# Side-chain changes in a minibinder against LptA

The target is lipopolysaccharide export system protein LptA from Haemophilus influenzae.

Target sequence: LKDDVNQPINIVSDNQSLDMEKSVVTFTDNVVITQGSIVIKANKVVITRPAEKSGKKETVEAFGTPVTFHQQLDNGKPVDGKANKVHYDLGNEFLTLTNNAELKQLDSKINGSVITYDVKKQQLKANGNGKSRVTTVLIPSQLQQAKGK

Starting minibinder sequence: MTELEKIEKLFKEKSKEAYEAYKEYRASGEDDIEELFSYVMYYLNERGKGMDIEIIFDFMEEEIQ

Predicted starting complex, target first:
Amino acid sequence: LKDDVNQPINIVSDNQSLDMEKSVVTFTDNVVITQGSIVIKANKVVITRPAEKSGKKETVEAFGTPVTFHQQLDNGKPVDGKANKVHYDLGNEFLTLTNNAELKQLDSKINGSVITYDVKKQQLKANGNGKSRVTTVLIPSQLQQAKGK
Amino acid sequence: MTELEKIEKLFKEKSKEAYEAYKEYRASGEDDIEELFSYVMYYLNERGKGMDIEIIFDFMEEEIQ
């Protein structure tokens, strides 16, 4: 949903730890991140707060075999993704799915080594990294891929 | 303000459950910030809740100060 990015992000896990020297919080075992309709499930999640002077925003990295992603679109249809690593850039509102990445909406499916997805616009962004082909399948009832419009 | 006092204010303002966990932890005489974080997460998880990531970010900032 378009308003998902404005919803609180909640994290639940079996184990968590704070590393004050690195300014890192680590969540392990049965990790679930939710934000509105967005659900990310992983084995491990690392949250980093960058130094203020860096100009960088806070990030969330999820790791698993696989990490799964789900979002409900404004049109009422689901988007499902998986990869061994998912990076959520909270400032730019992008998910980057890395390592055996797949993004699926209904009968449309994209595979690649890296896939970037715009959570707010609910659109595939280009992947430009690597030699893997991105396969996009368009279904007649789903002619409008977010990027293809 | 001390780091713990800043954290108390943060939890009191942002999360009733985190504030309750803070009070329990501190009532035991403990003052370890990393252990406090783990206890608060444990307390929330037992109640079927997670923590808002913005609270986590603020916690990390207050700890550094």

Every structure and binding outcome described here is a computational prediction, and none comes from an assay.

## Trial 1: I56->F

The change I56->F replaces a branched aliphatic side chain in binder helix 4 with an aromatic ring. The starting design, which serves as the running best, cannot be placed reliably on the target, so I56 has no assignable contacts. Grafting I56->F onto the running best loosens its predicted grip on the target. The variant's placement is also uncertain, leaving no structural explanation, and the change is dropped.

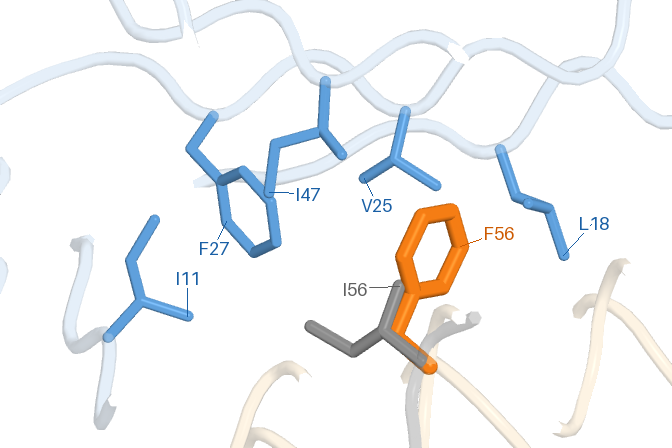
Binder change I56->F with target I11, L18, V25, F27 and I47, showing the old side chain in gray, the new one in orange and target residues in blue. Dashes in these pictures mark polar contacts in a single prediction; the text goes by what most predictions agree on, which may be fewer bonds.

## Trial 2: Y22->F

In binder helix 2, Y22->F removes the hydroxyl from a tyrosine with no established target partner. Relative to the running best, it makes the predicted interaction neither appreciably stronger nor weaker. The binding mode remains unresolved, and Y22 stays.

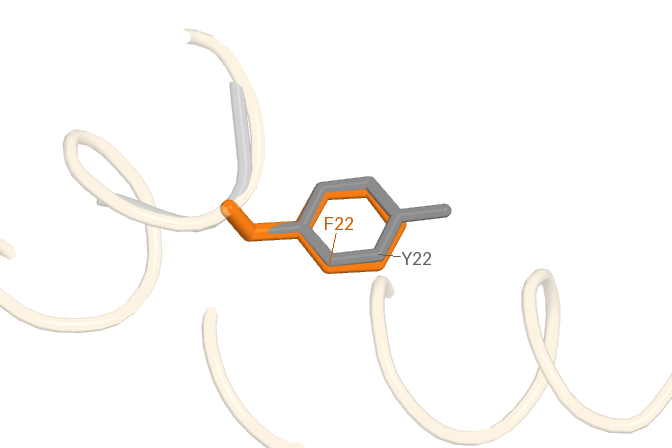
Binder change Y22->F, with no target residue near enough to be drawn.

## Trial 3: E34->F

The change E34->F exchanges an acid in binder helix 3, whose contacts are undefined in the starting design, for a hydrophobic ring. Once it is in place, the binder is predicted to bind more loosely. Without a dependable model of either complex, the loss cannot be traced to a contact. E34 is retained.

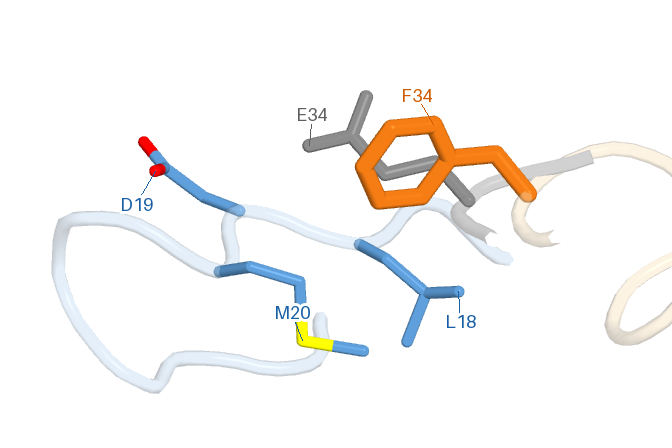
Binder change E34->F with target L18, D19 and M20.

## Trial 4: F37->W and F57->D

Here F37->W enlarges a ring in binder helix 3, while F57->D replaces a ring in helix 4 with a short acid. Neither phenylalanine has reliable contacts in the starting design. Grafting the pair onto the running best loosens its computed grip. The placement is still uncertain and the two effects cannot be separated, so neither change is singled out and neither is kept.

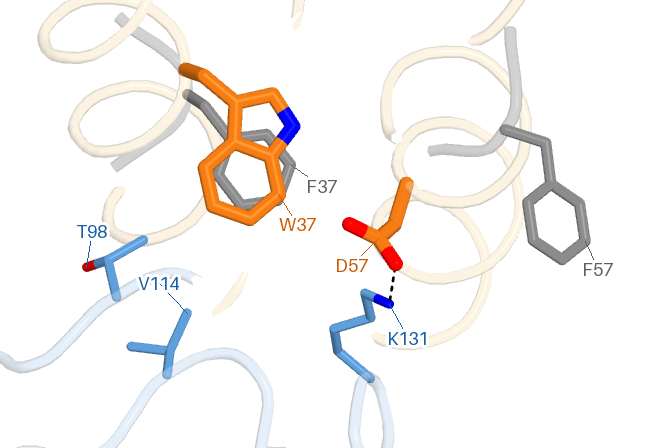
Binder changes F37->W and F57->D, with the old binder laid onto the new pose and target T98, V114 and K131 drawn.

## Trial 5: S28->K and M41->I

The change S28->K adds a positive charge to binder helix 2, and M41->I puts a stiffer, branched side chain in helix 3. What the original residues touch is unknown. Relative to the running best, the pair leaves the predicted interaction about as strong as before. No trustworthy binding mode emerges, and the starting design remains the running best.

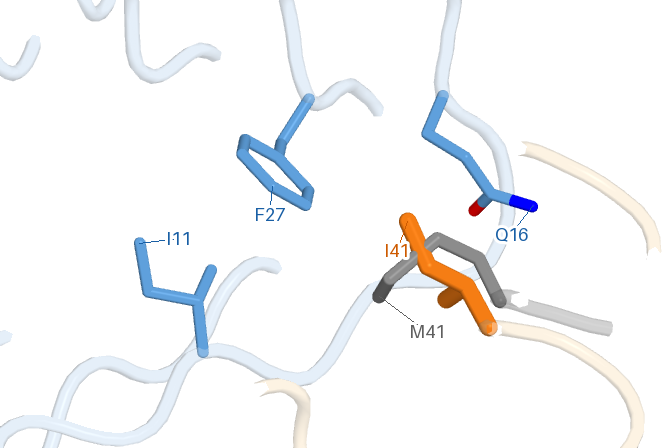
Binder change M41->I with target I11, Q16 and F27.

## Trial 6: E63->A

In binder helix 4, E63->A trims a glutamate with no assignable contacts down to a methyl group. Once this change is made, the binder is predicted to bind far more tightly, and the variant becomes the running best.

The complex now has a credible arrangement, in which binder A63 only grazes target L18 and M20. So light a contact suggests that the benefit comes mainly from removing the glutamate, whose charge would be poorly accommodated beside these hydrophobic side chains. Alanine's strong preference for helices may also help.

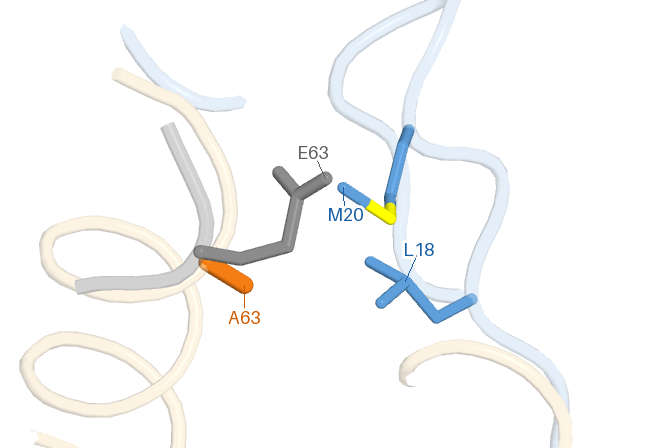
Binder change E63->A with target L18 and M20.

## Trial 7: F37->Y and M51->Y

This trial combines F37->Y with M51->Y. Binder F37, in helix 3, rests against target strand residues Q16, S17, L18 and V25, while binder M51, in a loop, forms a backbone-to-backbone hydrogen bond with target I11. Grafting both tyrosines onto the running best greatly loosens its predicted grip, and they are discarded.

The binder shifts on the target. Its Y37 hydrogen-bonds to target Q16 and keeps L18, but loses S17 and V25. Binder Y51 preserves the backbone bond and also reaches target N10, Q16 and F27. Meanwhile, binder I33 and E34 lose their packing against target M20 and L18, respectively. The bulkier, more polar side chains may displace helix 3, although either could be responsible.

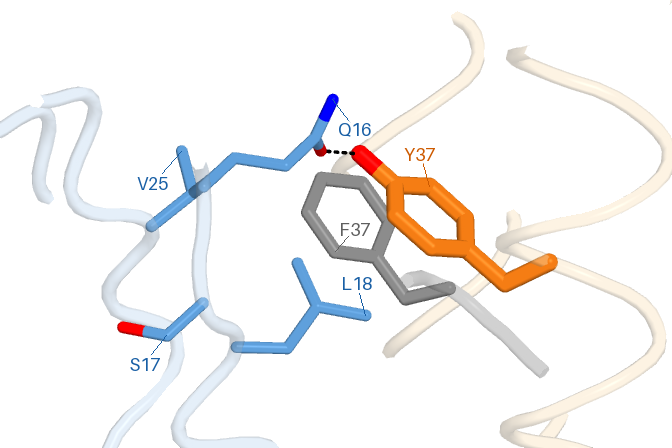
Binder change F37->Y with target Q16, S17, L18 and V25.

## Trial 8: S38->N and Y42->N

The changes S38->N and Y42->N place asparagines on successive turns of binder helix 3. Binder S38 hydrogen-bonds to the backbone of target Q16, a residue that binder Y42 only brushes. Relative to the running best, the pair makes the predicted interaction stronger, and both changes are carried forward with E63->A.

Binder N38 and N42 each hydrogen-bond to target Q16, as does the unchanged binder N45. Binder M41 and N45 gain packing against target F27 and V12, respectively, while binder F37 loses target S17 and binder M60 loses target I47. Amides can both donate and accept hydrogen bonds, so a network around the glutamine plausibly explains the gain. The credit belongs to the pair, since neither is tested alone.

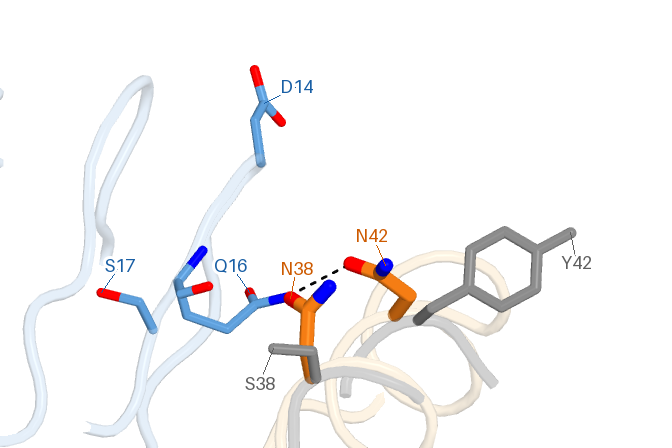
Binder changes S38->N and Y42->N with target D14, Q16 and S17.

## Trial 9: I33->L

The change I33->L moves the branch point of a side chain in binder helix 3 that lies against target loop residue M20. With leucine in place, the binder is expected to bind about as before, so I33 stays.

Binder L33 still meets target M20, although binder F37 loses its packing with target Q16 and binder E61 its salt bridge to target R49. Either aliphatic shape seems adequate beside the flexible methionine.

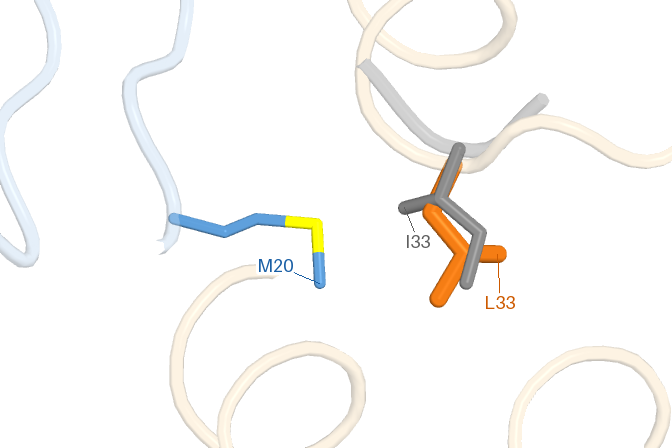
Binder change I33->L with target M20.

## Trial 10: M51->V and I64->S

Both M51->V and I64->S fall in binder loops. Binder M51 bonds through its backbone to target I11, and binder I64 sits against target M20 and S23. Grafting the pair onto the running best greatly loosens its modelled grip, and neither is kept.

Binder V51 retains the backbone bond, but S64 gives up the isoleucine's contacts and merely skims target R49. The binder also loses the packing of M41 with target F27, that of N45 with target V12, and the hydrogen bond from D52 to target N10. Lost hydrophobic cover at position 64 is a plausible cause, but the branched valine may also distort its loop.

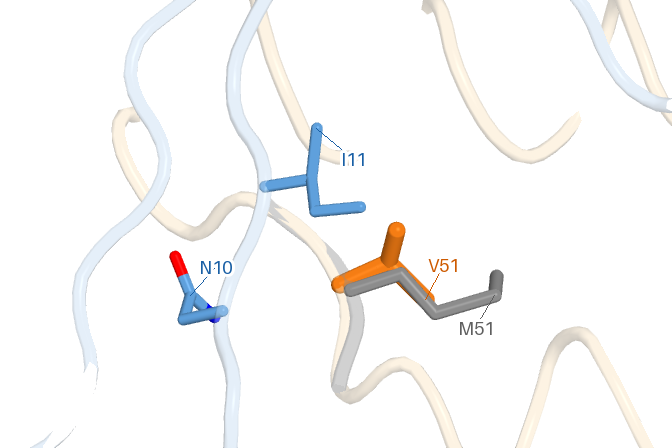
Binder change M51->V with target N10 and I11.

## Trial 11: M60->D

The change M60->D puts a short acid in binder helix 4, where methionine spans target S23, V24, V25 and R49. Relative to the running best, it makes the predicted interaction far weaker, and M60 is retained.

Binder D60 touches target L18 and hydrogen-bonds to S23, but no longer reaches the valines. Binder E34 also loses its hold on target L18 and the backbone of M20. The likely cost is a charge replacing a nonpolar chain on a largely hydrophobic patch, which a new salt bridge from binder D58 to target R49 apparently cannot offset.

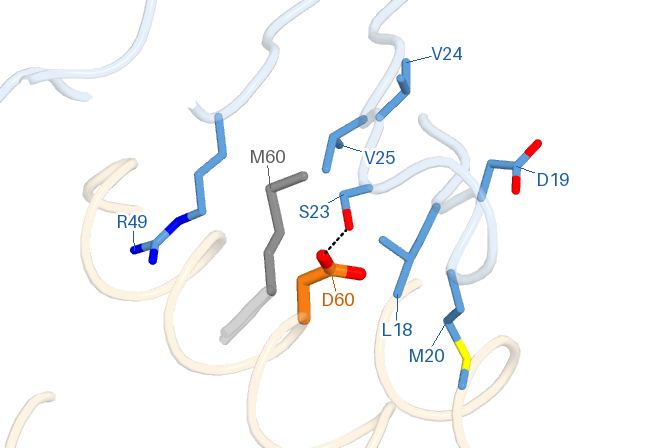
Binder change M60->D with target L18, D19, M20, S23, V24, V25 and R49.

## Trial 12: F57->I

In binder helix 4, F57->I substitutes a smaller hydrophobic side chain for a ring that contacts target I47, R49, E58 and L90. Once it is introduced, the binder is predicted to bind slightly more tightly, and the change joins the running best.

Of those partners, binder I57 keeps only target E58, and binder E61 loses its packing and salt bridge with target R49. Binder F37, however, gains target S17 and F27. The smaller residue may let helix 3 settle more closely, though the contacts do not clearly explain so small a gain.

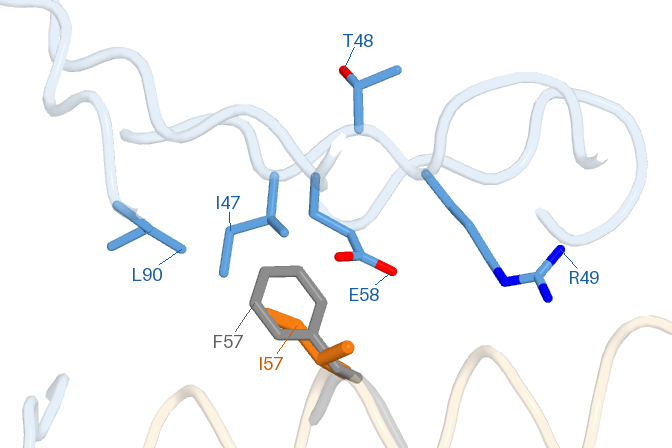
Binder change F57->I with target I47, T48, R49, E58 and L90.

## Trial 13: I53->H

The change I53->H brings a polar ring into binder helix 4. Binder I53 nestles among target I9, I11, I47 and V60, and its backbone hydrogen-bonds to that of I9. Grafting I53->H onto the running best greatly loosens its predicted grip, and I53 stays.

Binder H53 keeps the backbone bond and the contact with target I9, but leaves target I11, I47 and V60 for E58 and L90, hydrogen-bonding to E58. Binder F37 also loses target S17 and F27. Histidine probably fits the aliphatic cluster poorly, and its new hydrogen bond seems a weak substitute for buried nonpolar surface.

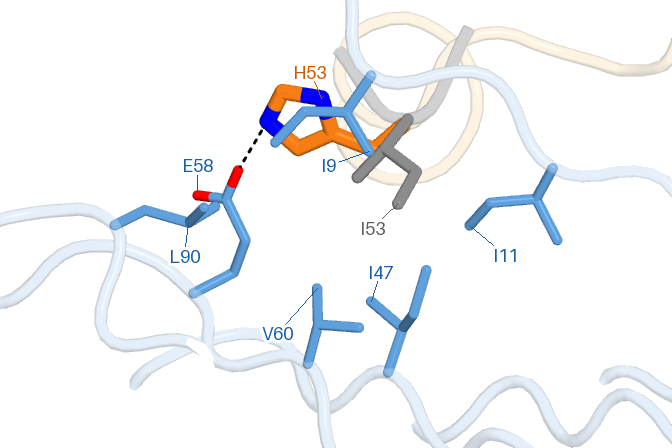
Binder change I53->H with target I9, I11, I47, E58, V60 and L90.

## Trial 14: E34->K and I57->D

Here E34->K reverses a charge in binder helix 3, and I57->D adds one to helix 4. Binder E34 lies against target L18 and M20 and hydrogen-bonds to the M20 backbone, close to the like-charged target D19. Binder I57 contacts target E58. Relative to the running best, the pair makes the computed interaction far weaker, and both are dropped.

Binder K34 makes only glancing contact with target L18 and forms no salt bridge to D19, while binder I33 loses target M20. Binder D57 forms a salt bridge with target R49 but sits near the acidic target E58. Release of the target's M20 loop, repulsion at position 57, or both could account for the loss.

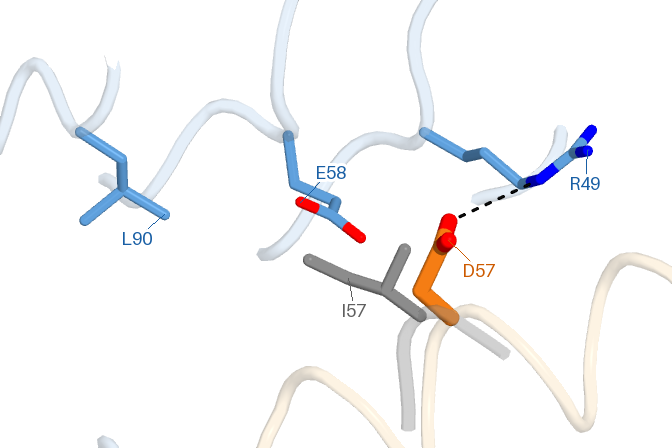
Binder change I57->D with target R49, E58 and L90.

## The final design and the target's preferences

The best design overall is that of trial 12, carrying S38->N, Y42->N, F57->I and E63->A. It is predicted to bind far better than the starting design, and its interface is modelled with confidence.

Final sequence: MTELEKIEKLFKEKSKEAYEAYKEYRASGEDDIEELFNYVMNYLNERGKGMDIEIIIDFMEEAIQ

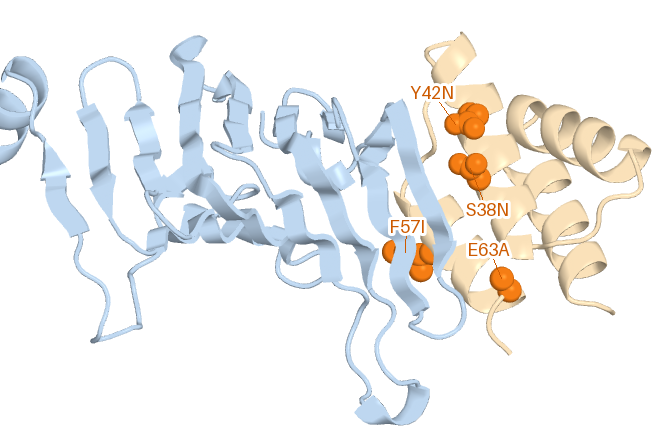
The final complex, with the target in pale blue, the binder in pale orange and the side chains that differ from the start as orange spheres.

The predictions favor nonpolar side chains over the target's hydrophobic strand surface. Single changes support this most clearly at binder I53, against target I9, I11, I47 and V60, and at binder M60, against target V24 and V25. Binder F37 covers target L18, V25 and F27, and binder I64 covers M20, though both are changed only in pairs. Binder position 33 accepts isoleucine or leucine, position 57 slightly favors isoleucine over phenylalanine, and position 63 strongly favors alanine over glutamate.

The favored polar contacts are those of binder N38, N42 and N45 around target Q16, along with backbone bonds from binder positions 51 and 53 to target I11 and I9. Binder E34, bonded to the backbone of target M20, also appears worth keeping despite the nearby target D19. The predictions disfavor acids at binder positions 60 and 63, histidine at 53 and, more tentatively, larger rings at 37 and aspartate at 57. Across these variants, a new hydrogen bond or salt bridge does not appear to repay the loss of hydrophobic packing it accompanies at positions 53 and 60.